How can the face of a small beta sheet grip a helical surface where greasy side chains lie close to charged ones? The binder has to cover the nonpolar groups while leaving the polar ones with water or a suitable partner. That is the problem a 70-residue minibinder meets on the Gene 66 protein of Mycobacterium phage L5.

Target sequence: MSNTWFTSDLHIGHKRLMEIRNLADDVEEHDATLAKAWDSVVGKDDTVWILGDISSGSTKGQIHALGWISDRPGRKRLILGNHDGPHPMNRDAHKLVGAYWMVFEHVSTAARIRVPLYGDAGGHTDVLLSHFPYVGDHTSEDRHTQWRLRDDGKILIHGHTHSPMILSRHIHRRQIHVGIDAWGRLVSRDEIYDLVNHIHEEEGVHT

Starting binder sequence: SEEDREYVWQGENAVVRVENGEATALWKDDSGKIRGEELSLSPDDAATLRRLITEGSDETLDFVIALINQ

On the target, I63, L66, A99, M102 and V103 supply the nonpolar surface, with the positive charges of K60 and K95 nearby. Each trial mutates the baseline, meaning the best design so far. All structures and outcomes here are computed predictions, and none has been checked by experiment.

Q: Trial 1 combines E6Y and E22W. The binder's E6, in a loop, hydrogen-bonds to target T59 and forms a salt bridge with K95, while its E22, on strand 3, pairs with target K60. Is this variant predicted to outperform the baseline at binding?

A: No, it is predicted to underperform badly, and both mutations are dropped. The binder cannot be placed reliably on the target, so there are no new contacts to read. Trading two charge pairs for bulky aromatic rings is a plausible cause, but the blame cannot be divided between them.

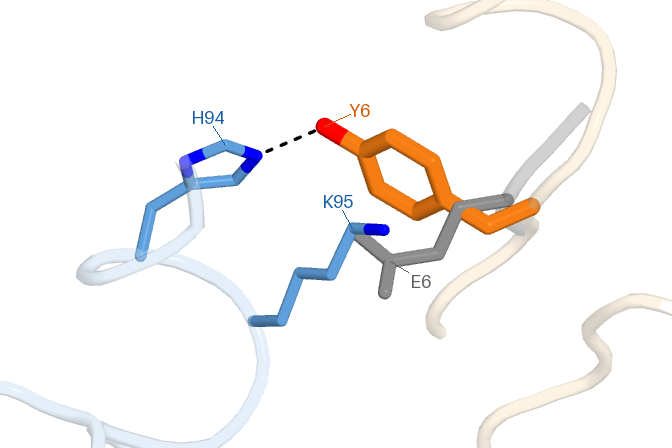
E6Y near target H94 and K95, with the old binder laid onto the new pose, the old side chain gray, the new one orange and target residues blue. Throughout, dashed lines are the polar contacts of just the one model drawn; only those that persist from model to model count as bonds in the text.

Q: Trial 2 makes Q10E on strand 1. The binder's Q10 rests against target L96 and G98 and hydrogen-bonds to the backbone of G98 and A99. With this mutation, would the complex be more or less stable?

A: About equally stable, by prediction, so Q10 stays. The glutamate touches target L96 and bonds to its backbone instead, while binder V15 loses contact with target A99. The gains and losses appear to cancel.

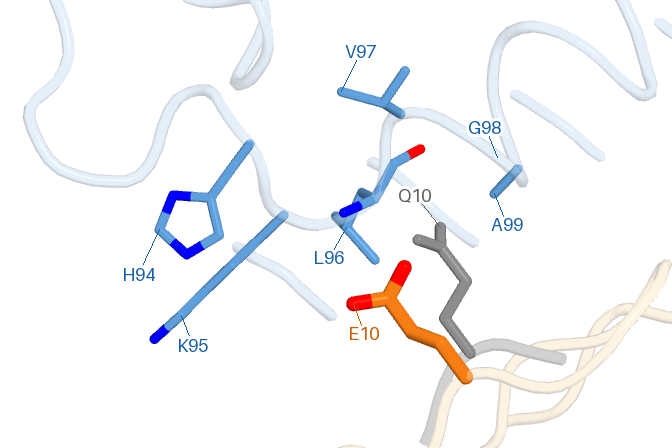
Q10E beside the target stretch from H94 to A99.

Q: Trial 3 pairs E6S with I34G. The binder's E6 engages target T59 and K95, and its I34, on strand 4, lies against target S70, M102 and V103. Would these mutations be expected to raise or lower binding?

A: Lower it, most likely by a lot, and neither is kept. No dependable bound arrangement emerges. Glycine removes a nonpolar side chain and may loosen the strand, while serine cannot form a salt bridge; either or both could be responsible.

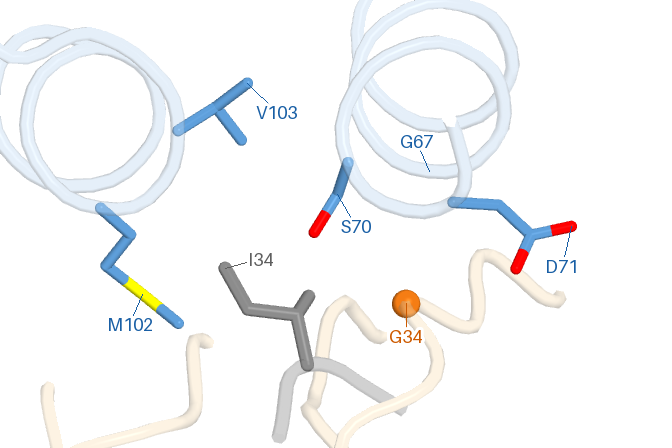
I34G with target G67, S70, D71, M102 and V103.

Q: Trial 4 introduces N13W in a loop and E38Q on strand 4. The original residues only graze target M102 and K60, respectively. What is the call: keep, cut or indifferent?

A: Cut; predicted binding worsens sharply. W13 settles against target M102, Q38 hydrogen-bonds to target K60, and binder K33 gains a salt bridge with target D71. However, binder Q10, V15 and I34 lose their packing against target G98, A99 and V103, respectively. The new contacts may come at the cost of the sheet's overall fit, though neither mutation is tested alone.

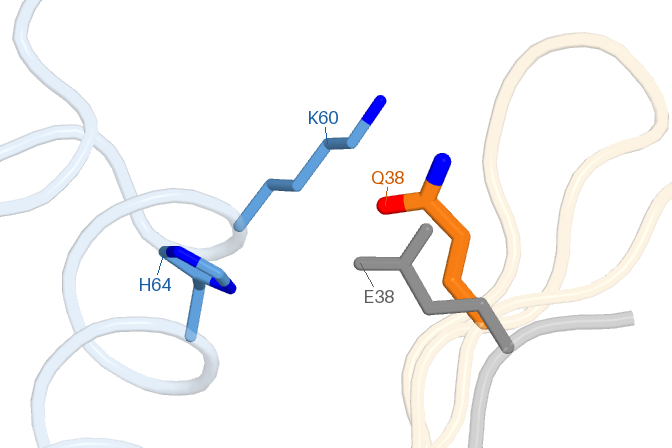
E38Q with target K60 and H64.

Q: Trial 5 makes L26H on strand 3, where the leucine nestles against target L66 and M102. Is the histidine variant expected to bind better than the baseline?

A: No, it is predicted to do far worse, and L26 stays. The modelled complex is too uncertain to yield contacts. A polar ring probably suits this greasy patch poorly, since it would give up water without finding good hydrogen-bond partners.

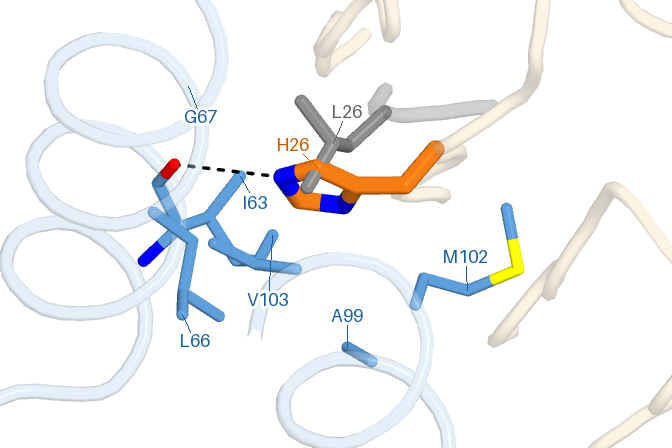
L26H among target I63, L66, G67, A99, M102 and V103.

Q: Trial 6 makes E22V, replacing the binder glutamate that pairs with target K60. Would the complex become more or less stable?

A: Less stable, in the prediction, so E22 remains. Valine finds no lasting contact. Binder Q10 gains backbone hydrogen bonds to target H94 and V97, but binder T24 lets go of target I63, and binder I34 of target M102 and V103. The glutamate may help position the sheet in this design.

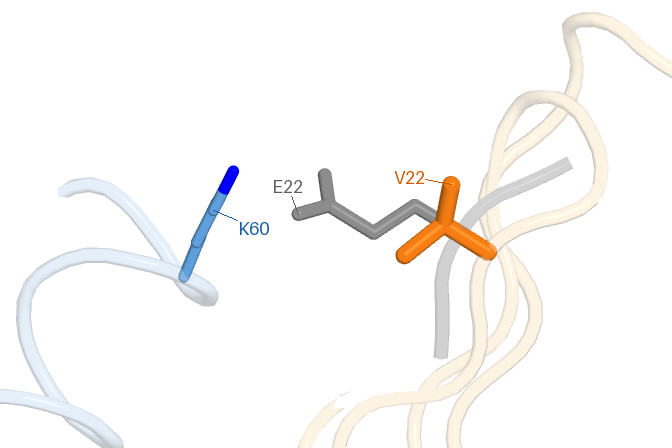
E22V with target K60.

Q: Trial 7 makes G36L on strand 4, where the glycine has no persistent contact with the target. Relative to the baseline, should predicted binding rise or fall?

A: It is expected to rise, and G36L enters the baseline. The leucine lies against target G67. Glycine leaves a shallow spot on a helix, and a nonpolar side chain reaching across from the binder probably fills it.

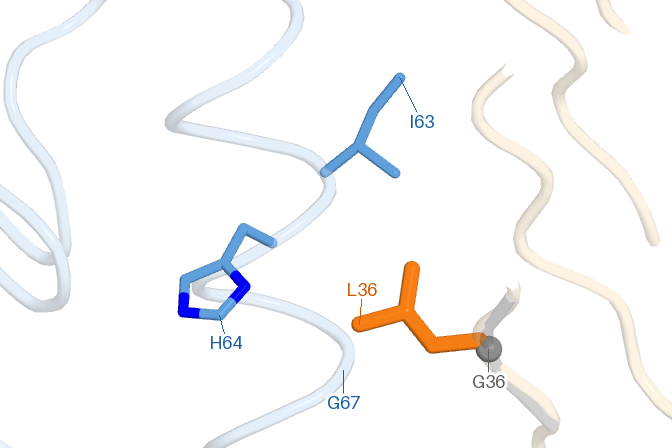
G36L with target I63, H64 and G67.

Q: Trial 8 makes R17H on strand 2. The arginine touches target T59, K60 and I63, with its positive charge close to that of K60. Keep, cut or indifferent?

A: Keep; predicted binding improves slightly, and H17 joins the baseline. Histidine touches the same residues and, being mostly neutral, probably eases the repulsion. Binder L36 now reaches target I63, and binder E38 hydrogen-bonds to target H64. In exchange, binder E6 and Q10 lose packing against target T59 and L96, and binder E22 loses its salt bridge, which may limit the gain.

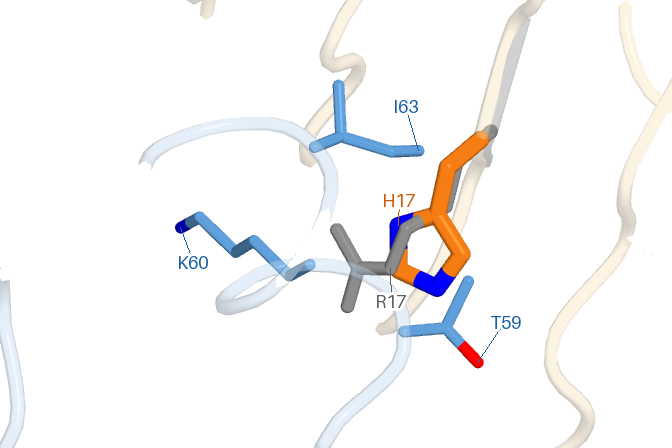
R17H with target T59, K60 and I63.

Q: Trial 9 makes E38H, replacing the binder glutamate that now hydrogen-bonds to target H64. Does this variant outperform the baseline?

A: No, they are predicted to perform alike, and E38 stays. The histidine preserves the hydrogen bond and also leans on H64, while the salt bridge from binder E22 to target K60 returns. The contacts do not explain why these additions bring no benefit.

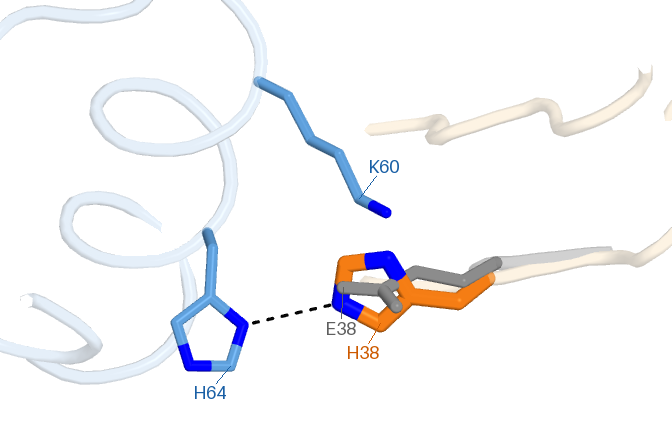
E38H with target K60 and H64.

Q: Trial 10 makes A23V on strand 3, at a position with no sustained target contact. If it goes into the binder, is the complex more or less stable?

A: Slightly more stable, as modelled, and V23 is carried forward. Valine does not engage the target either, so contacts cannot account for the change. Its branched side chain favors beta strands and may steady the sheet.

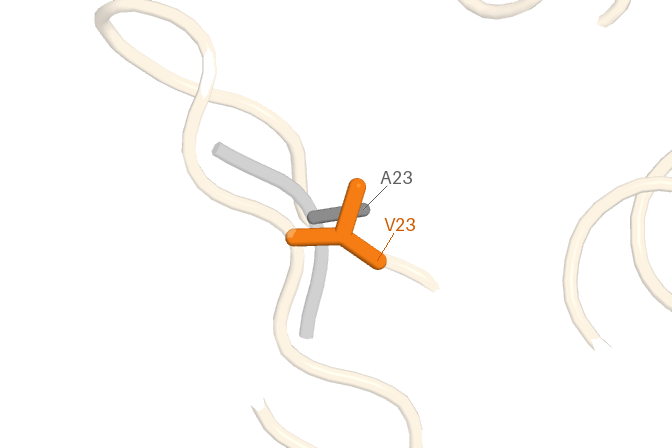
A23V, with no target residue close enough to be drawn.

Q: Trial 11 combines Q10E with S40T. By now the binder's Q10 only brushes target K95, L96, G98 and A99, and its S40, on strand 4, has no regular target partner. Is the pair predicted to raise or lower binding?

A: Raise it, most likely, and both enter the baseline. E10 hydrogen-bonds to the backbone of target L96, while T40 makes no lasting contact. Binder E22 regains target K60, although binder E6 loses its hydrogen bond to target T59 and binder V15 parts from target A99. Q10E alone was neutral in trial 2. It may help more now that glutamine has little to lose, or threonine may firm up the strand; this trial cannot separate the two.

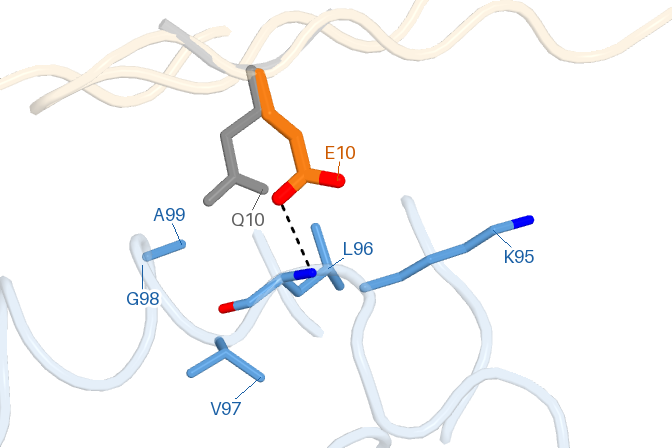
Q10E beside the target stretch from K95 to A99.

Q: Trial 12 makes E38T, again replacing the binder's hydrogen-bond partner for target H64. Is the call keep, cut or indifferent?

A: Indifferent; computed binding is flat, and the baseline stands. Threonine has no steady hold on the target. Target I63 gains contact with binder H17 but loses it with binder T24 and L36. The hydrogen bond to H64 seems to be worth little.

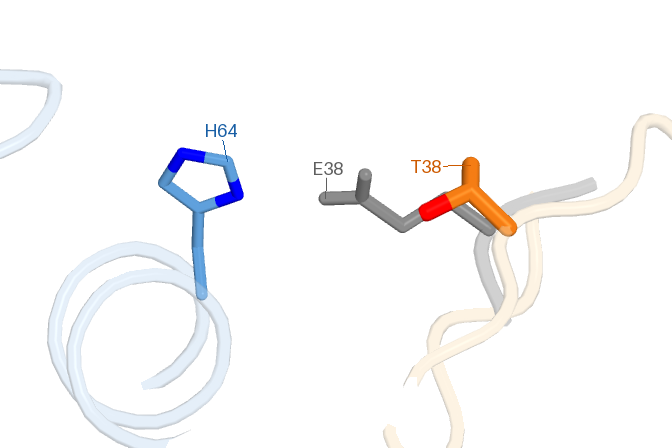
E38T with target H64.

Q: Trial 13 makes E10D, changing the binder residue that bonds to the backbone of target L96. Does aspartate outperform glutamate here?

A: No, it is predicted to underperform, so E10 is retained. Aspartate only skims L96, and new contacts from binder V15 to target A99 and binder H17 to target I63 do not compensate. With the same charge but one less methylene group, it probably lacks the reach for the hydrogen bond.

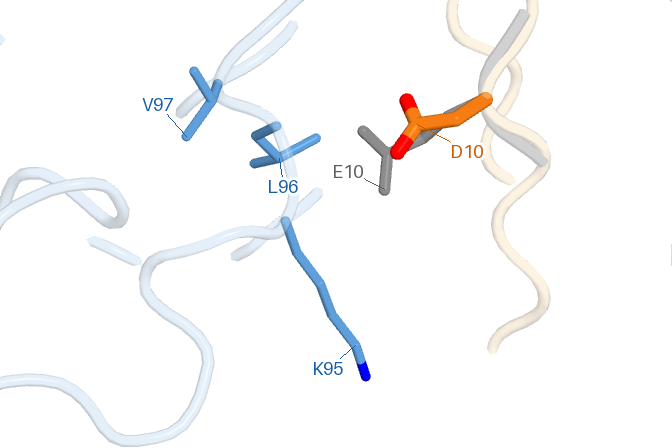
E10D with target K95, L96 and V97.

Q: Trial 14 makes K28R on strand 3, where the lysine has only a glancing contact with target M102. Would the complex be more or less stable?

A: About equally stable, by prediction, and K28 stays. Arginine hydrogen-bonds to the backbone of M102, but that bond may be worth little more than those to water that it replaces.

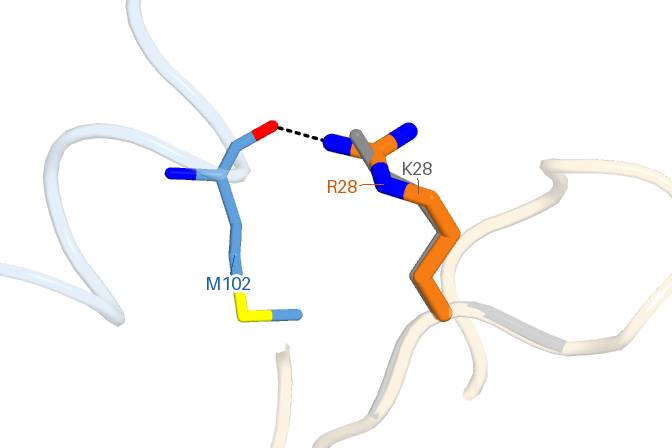
K28R with target M102.

The best design overall is the baseline from trial 11, carrying Q10E, R17H, A23V, G36L and S40T. It is predicted to bind far better than the starting design, and its interface is modelled with confidence.

Final binder sequence: SEEDREYVWEGENAVVHVENGEVTALWKDDSGKIRLEELTLSPDDAATLRRLITEGSDETLDFVIALINQ

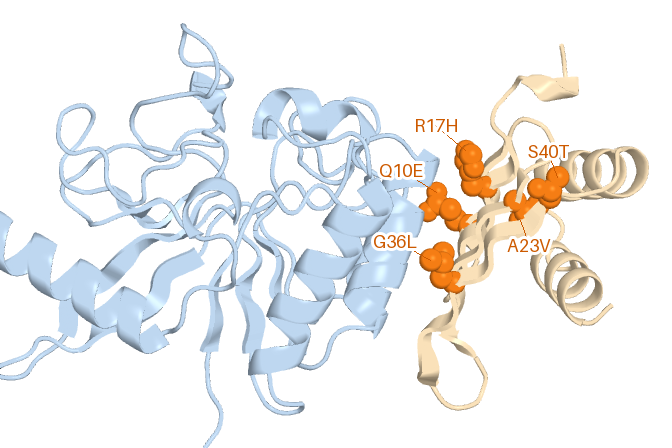
The whole final complex, with the target pale blue, the binder pale orange and the side chains that differ from the start as orange spheres.

For this target, the predictions favor a nonpolar center on the binder's sheet: L26 against target L66 and M102, I34 against target S70, M102 and V103, and L36 over target I63, H64 and G67. Binder V15 and T24 help cover target I63. Near target K60, they favor glutamate at binder position 22 and, slightly, histidine over arginine at 17. Binder position 10 does best with a polar side chain long enough to reach the target's backbone. Strand-friendly residues at 23 and perhaps 40 may help indirectly, while 38 accepts glutamate, histidine or threonine, and 28 accepts lysine or arginine.

The predictions argue against histidine at 26, valine at 22 and aspartate at 10. Large aromatics at 6, 13 and 22, serine at 6, glycine at 34 and glutamine at 38 also call for caution, though each appears only in a double mutation. Above all, they favor preserving the nonpolar fit over collecting extra contacts around it.